Nanobody design against an Acidobacteriota PilZ domain-containing protein

Target, a PilZ domain-containing protein from an Acidobacteriota bacterium (possibly one domain of it): MTAPAPKRSSRSRRRFPRYQLDIRIVVHVFRAGVNSTVWGRSTVIGQEGIGGTLTGDLEVGEVVGLEFTLPLSRQPTKLRAIVRYKNGFQYGLEFLAMDAMQREAIRRACGILPLSS

Starting nanobody (VHH): QVQLQESGGGLVQAGGSLRLSCTASGRPLGSYDFGWFRQAPGKDREFVAAIYWSSGNKDNAGSVKGRFTISRDNAKNTVYLQMNSLKPEDTAVYYCAAKARSGGQNSWGTSYWGQGTQVTVSS

Predicted structure:
């Protein structure tokens, strides 16, 4: 069980909270003129990114297409993301260039999910 | 260039246990992260469990948490998946995967995969 994780306080801000989320994610990769797909499942999501376990190899700094369907949404969320870290089979992806509808959809989903850290 | 060989699959009744093994051979590197993945008919391959060389931490998919345990025996160059309380939905081909370090602390090497071993859980 993940405890609520208020940081200490008040400050400000550096990072958005992360929430537990176990959903299918699809990563669209384009390298050397070839489109390919990497599948996985998320473990955490926050306003700025999503973390999960993938079945393929990505490079840190690589920009990819990312597709997943959030709780409370009927349509897939499709956006670009950049690989920020990898550790073994785990990857962290930062969302890029979200529009207001996408940002709100993530905020709504996070409002019903348990905190991760 | 590591070669992975899974073994230990088979038919087992629901509620039973099975232990999978994955032996690494070929070019032995000092450090690998290992994972187990599975693929049921008509479905995408999905993550099951991992063990990380540098930290020793273990990770499990939520669907198997508390039932499956990954472990390794470095002397035998072998990784195990102990599967307890098996359910029919655990039926799948189970694949071992290894990820070699390629150098630099922010870089991980290519993933290597075994051929898979069938696990069938009957009710």

The site lay on strands and loops of the target, mainly from Thr53 to Glu59 and from Lys86 to Tyr91. In the starting model, the binder's Phe37 and Ala97 rested against target Phe89, its Phe37 and Arg45 against Thr55, and its Phe47 against Thr53. Binder Lys99 formed a salt bridge with target Asp57, binder Asp44 formed another with Arg24, and binder Asp59 hydrogen-bonded to Gln90.

Residues are numbered sequentially along each chain, without an antibody numbering scheme, and every replacement was in the binder. All structures and effects on binding described here came from computation rather than experiment.

Mutant 1. Asp33→Val + Gly35→Ser + Tyr52→Trp scored below the starting design. Originally, Asp33 in CDR1 lay against target Gly88, Gly35 grazed target Phe89, and Tyr52 in CDR2 covered target Asn87, Gly88 and Gln90. The mutant could not be placed reliably on the target, so its contacts were unknown. All three replacements faced the same stretch of the target and may have spoiled the fit there, but none could be blamed individually. The starting design remained the current lead.

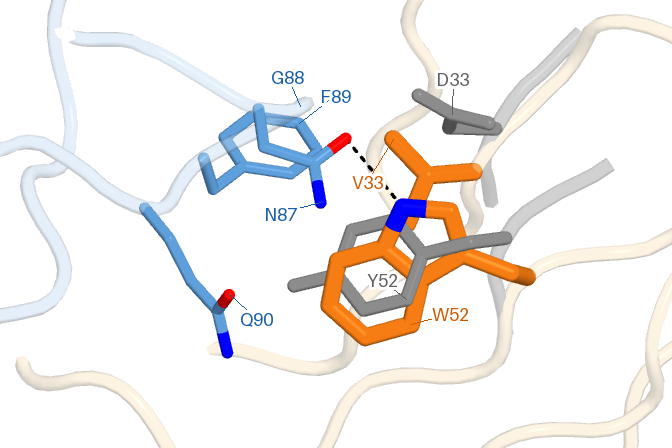
Tyr52→Trp and Asp33→Val, with old side chains in gray, new ones in orange, and target Asn87, Gly88, Phe89 and Gln90 in blue. These views use one predicted model apiece and draw its polar contacts as dashes; the text counts only contacts that most of the models share.

Mutant 2. With Ser111→Phe, predicted binding was stronger. The serine, in CDR3, had hydrogen-bonded to target Asp57 through both its backbone and its side chain. Phenylalanine gave up those bonds and spread across target Thr55, Gly56, Asp57 and Phe89, while binder Phe47 also came into contact with Phe89. A broad ring probably buried this surface well enough to outweigh the lost hydrogen bonds, for which water competes. This mutant became the current lead.

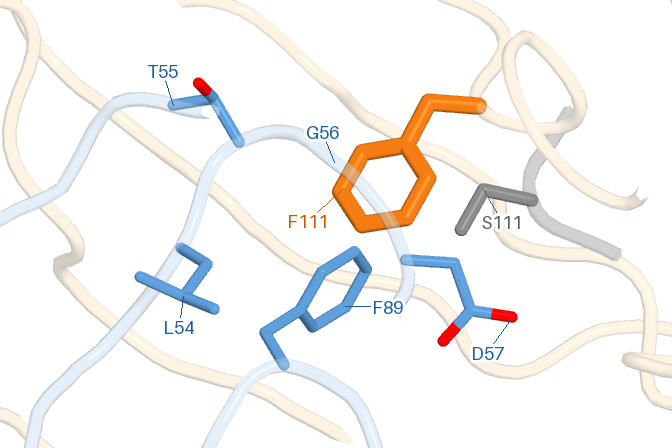
Ser111→Phe beside target Leu54, Thr55, Gly56, Asp57 and Phe89.

Mutant 3. Tyr52→Leu was far superior by the score. In the current lead, the tyrosine had touched target Asn87 and Gly88 and hydrogen-bonded to the Asn87 backbone. Leucine kept only the packing against Asn87, so the local contacts did not explain the gain. Elsewhere, however, binder Phe111 now reached target Leu54, suggesting that a smaller residue in CDR2 may have let the nanobody settle more closely. Leu52 was carried forward with Phe111.

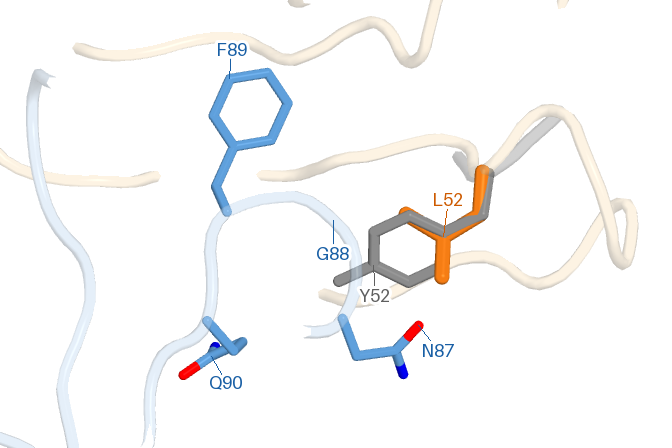
Tyr52→Leu with target Asn87, Gly88, Phe89 and Gln90.

Mutant 4. Ala97→Asp was expected to hurt binding greatly. The alanine, at the base of CDR3, had set its methyl group against target Phe89, and no dependable model of the complex emerged with aspartate there. A carboxylate is costly to strip of water, and a nonpolar ring would probably have offered little in return. Ala97 was kept.

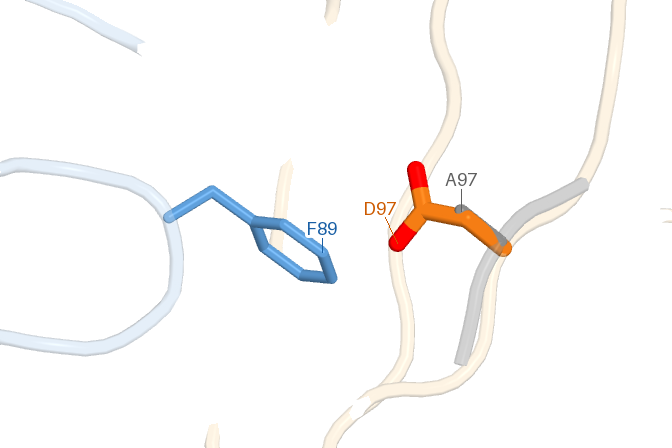
Ala97→Asp near target Phe89, with the mutant laid onto the earlier design's pose.

Mutant 5. Gly35→Asp scored far below the current lead. The glycine had only brushed target Phe89, and the mutant's position on the target was uncertain. A residue with little contact can still matter for the space it leaves: aspartate would have added both bulk and charge near the target's ring, and either could have been responsible. The replacement was dropped.

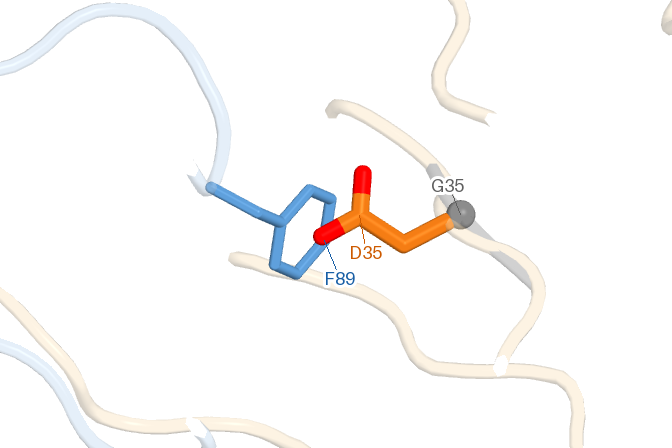
Gly35→Asp and target Phe89, with the mutant superimposed on the earlier design's pose.

Mutant 6. Phe34→Ile + Gln105→Ser + Gly109→Tyr scored above the current lead. Position 34 in CDR1 made only marginal contact with target Phe89 before and after. In CDR3, neither residue at 105 held a lasting contact, and Tyr109 lost the faint contacts that glycine had made with target Arg31 and Asp57. The contacts therefore did not account for the gain. An effect on the shape of the binder's own loops was possible, but no single replacement could be credited. All three entered the current lead.

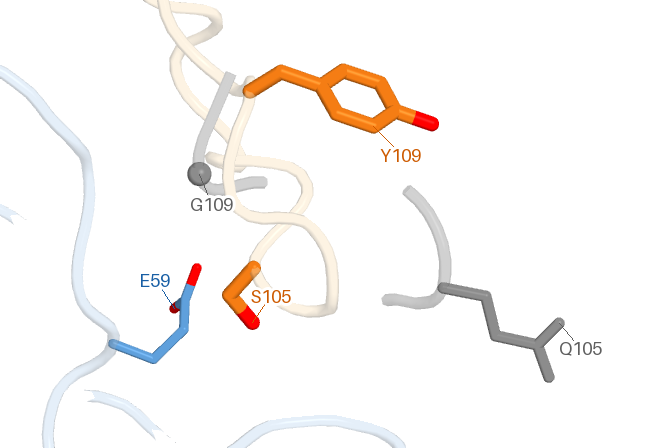
Gly109→Tyr and Gln105→Ser with target Glu59, the old binder laid onto the new pose.

Mutant 7. Lys99→Glu made predicted binding much weaker. This CDR3 lysine had tied together both main stretches of the target, forming a salt bridge with Asp57, hydrogen-bonding to Tyr91 and the Gly88 backbone, and lying along Phe89. Its one apparent drawback was the nearby positive charge of target Lys86. The mutant gave no trustworthy bound arrangement. Glutamate would have faced Asp57 with a like charge and could not have donated a hydrogen bond to the Gly88 backbone, which probably outweighed any attraction to Lys86. Lys99 stayed.

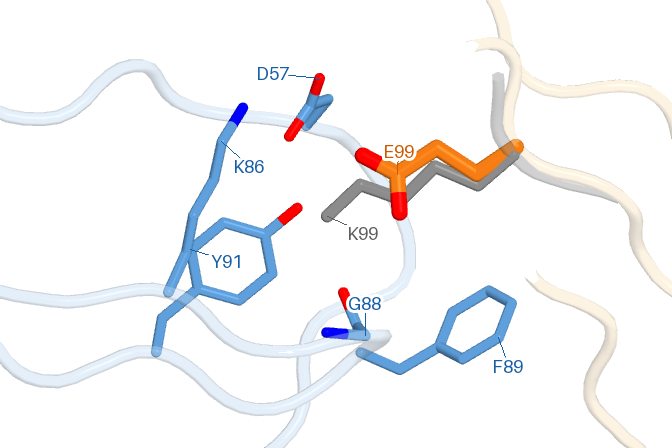
Lys99→Glu among target Asp57, Lys86, Gly88, Phe89 and Tyr91, with the mutant laid onto the earlier design's pose.

Mutant 8. By the score, Gly35→Phe was far inferior to the current lead. Glycine had sat just within reach of target Phe89, and with phenylalanine the complex could not be modelled with confidence. Aromatic rings can pack well together, but only where there is room. Since a charged and a nonpolar side chain had now both fared badly here, crowding was the simplest inference. The current lead was unchanged.

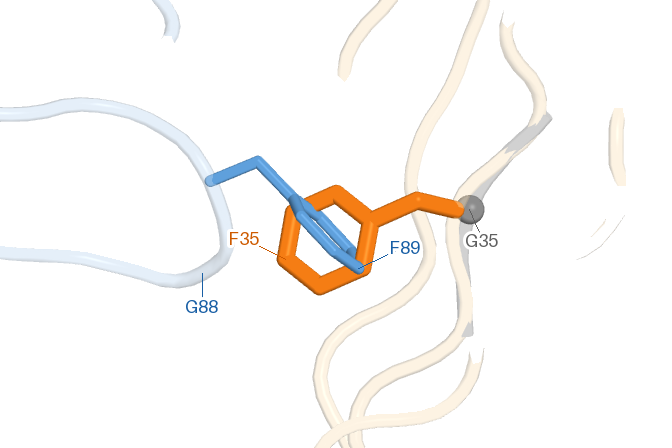
Gly35→Phe next to target Gly88 and Phe89, with the mutant placed in the earlier design's pose.

Mutant 9. Ala50→Val + Leu52→Phe + Phe111→Trp was expected to hurt considerably. Ala50 in CDR2 had packed against target Phe89, Leu52 had lightly touched target Asn87 and Gly88, and Phe111 had covered target Leu54 through Asp57 as well as Phe89. The mutant's placement was too uncertain to assign new contacts. Each replacement enlarged a side chain, so together they may have overfilled the interface, though their separate effects were unknown. None was retained.

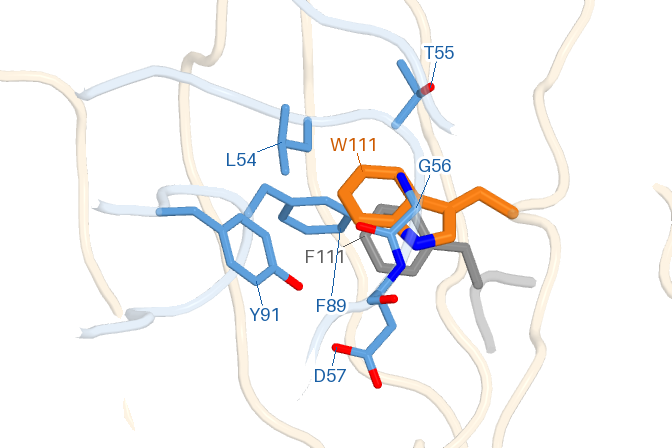
Phe111→Trp with target Leu54 through Asp57, Phe89 and Tyr91.

Mutant 10. Gly35→Asp, this time on a lead carrying Ile34, Ser105 and Tyr109, again scored far below its parent. As in mutant 5, glycine's slight contact with target Phe89 gave way to an unresolved binding mode. The intervening replacements, including the one next door at position 34, had evidently not made aspartate acceptable. Gly35 remained.

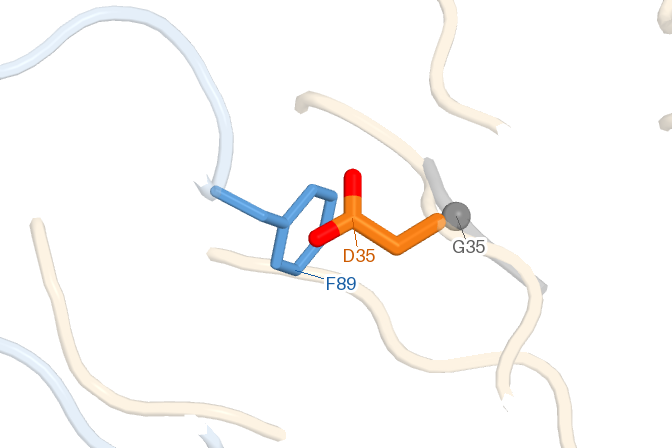
Gly35→Asp beside target Phe89, with the mutant overlaid on the earlier design's pose.

Mutant 11. For Ile34→Val + Gly35→Tyr + Phe111→Trp, predicted binding was far weaker. Ile34 and Gly35 had both skimmed target Phe89, while Phe111 had packed against it and against target Leu54 through Asp57. No reliable complex was obtained for the mutant. Tyrosine at 35 fitted the crowding explanation from mutant 8, but the other replacements could also have contributed. Trp111 had now appeared in two poor combinations without being tested alone. The set was discarded.

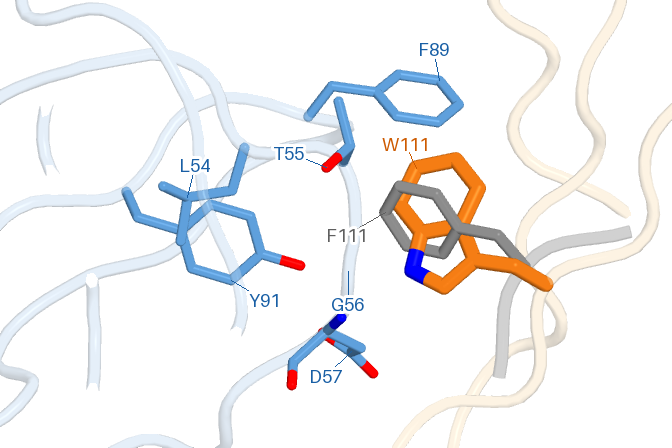
Phe111→Trp near target Leu54 through Asp57, Phe89 and Tyr91, with the mutant laid onto the earlier design's pose.

Mutant 12. Ala97→Leu scored far below the current lead. Leucine still packed against target Phe89, as alanine had, and binder Asp33 gained a contact with that ring, so the contacts alone did not explain the loss. Taken with Ala97→Asp, the result suggested a limit on size: even a nonpolar side chain may have pushed Phe89 out of its best seat. Alanine was retained.

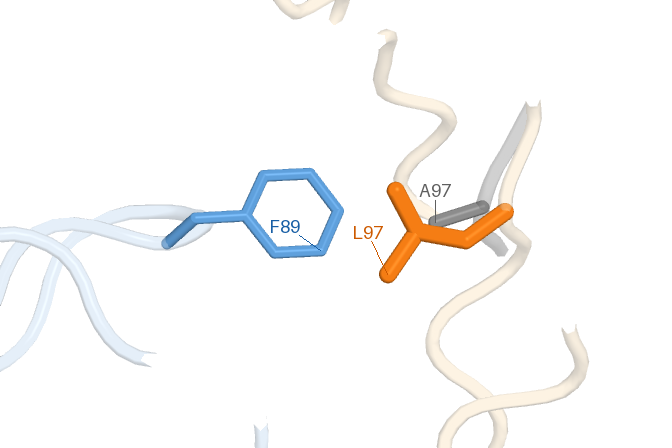
Ala97→Leu against target Phe89.

Mutant 13. Ser105→Gly scored about level with the current lead. Neither residue made a persistent contact with the target, so removing the hydroxyl-bearing side chain from this part of CDR3 apparently cost the interface little. The current lead kept Ser105.

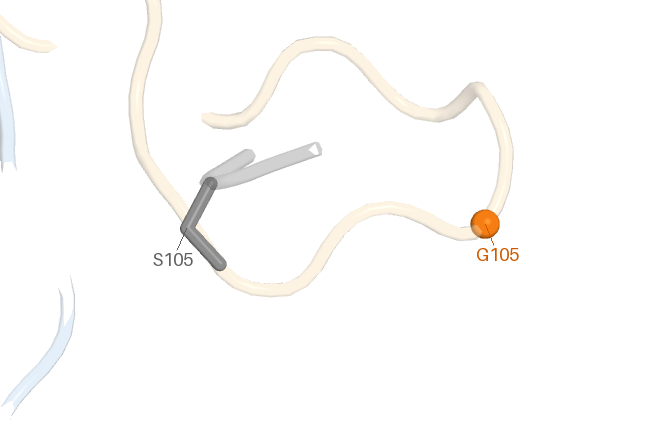
Ser105→Gly, with the old binder laid onto the new pose and no target residue near enough to draw.

Mutant 14. Leu52→Asn + Thr110→Lys + Phe111→Thr was greatly inferior by the score. Asn52 lost leucine's light contacts with target Asn87 and Gly88, and position 110 had no stable contact in either form. Thr111 made a hydrogen bond to the backbone of target Thr55 but lost the ring's packing across Leu54 through Asp57 and Phe89. That lost surface was a plausible cause, in keeping with mutant 2, although the combination did not isolate it. None of the three was carried forward.

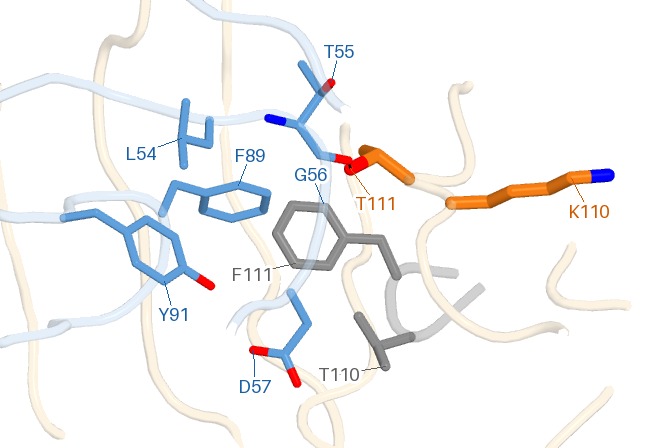
Phe111→Thr and Thr110→Lys with target Leu54 through Asp57, Phe89 and Tyr91.

Mutant 15. Ser105→Ile left predicted binding essentially unchanged. Serine had held no steady contact, and isoleucine only just reached target Ala32. Elsewhere, target Phe89 gained a contact with binder Asp33 and lost the one with Ala97. With glycine, serine and isoleucine all scoring alike, position 105 appeared peripheral and tolerant. Serine stayed in place.

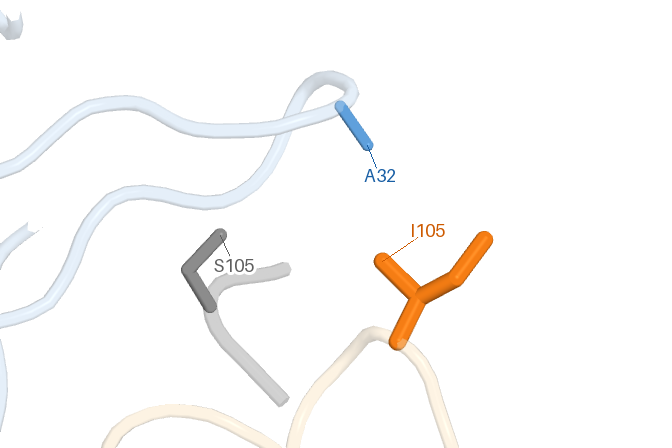
Ser105→Ile near target Ala32.

Mutant 16. Ser105→Gly + Thr110→Ser + Phe111→Ile was expected to hurt. Positions 105 and 110 made no lasting target contact before or after. Ile111 still lay against target Gly56 and Phe89 but no longer covered Leu54, Thr55 or Asp57. Because Ser105→Gly had been neutral alone, the smaller reach of isoleucine was the likeliest explanation, though an effect of Ser110 could not be excluded. The current lead stood.

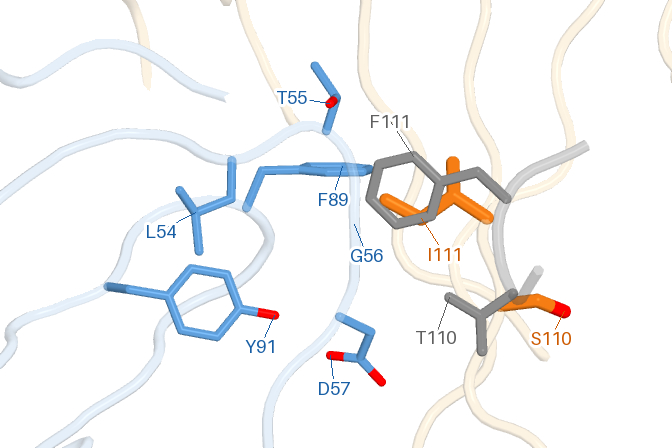
Phe111→Ile and Thr110→Ser with target Leu54 through Asp57, Phe89 and Tyr91.

The best design overall was mutant 6, which differed from the start by Phe34→Ile + Tyr52→Leu + Gln105→Ser + Gly109→Tyr + Ser111→Phe. It scored far above the starting nanobody, and its interface was predicted with confidence.

Final nanobody: QVQLQESGGGLVQAGGSLRLSCTASGRPLGSYDIGWFRQAPGKDREFVAAILWSSGNKDNAGSVKGRFTISRDNAKNTVYLQMNSLKPEDTAVYYCAAKARSGGSNSWYTFYWGQGTQVTVSS

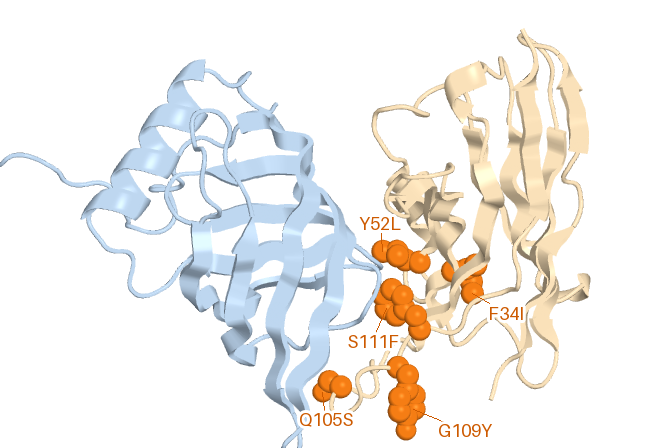
The whole final complex, with the target in pale blue, the binder in pale orange, and side chains that differ from the start as orange spheres.

The predictions favored a binder that made a close-fitting nonpolar seat for target Phe89. Binder Phe37, Phe47 and Phe111 supplied aromatic surface, while Gly35, Ala50 and Ala97 appeared to leave room for the target's ring. Phenylalanine was the best residue tried at 111, where it also covered target Leu54 through Asp57, with binder Phe37 and Trp113 joining it against Thr55. At position 52, leucine was strongly preferred to tyrosine.

Among the polar contacts, the predictions favored lysine at binder position 99, pairing with target Asp57 and hydrogen-bonding to Gly88 and Tyr91. The final model also had binder Asp44 bridging to target Arg24 and Arg41, and binder Asp59 bonding to target Gln90, although neither aspartate was varied. Binder position 105 tolerated quite different side chains. The clearest things to avoid were added bulk or charge at 35 and 97, a negative charge at 99, and a small polar residue at 111. Larger residues at 50, and tryptophan or isoleucine at 111, were disfavored only in combinations, so the case against them was less certain.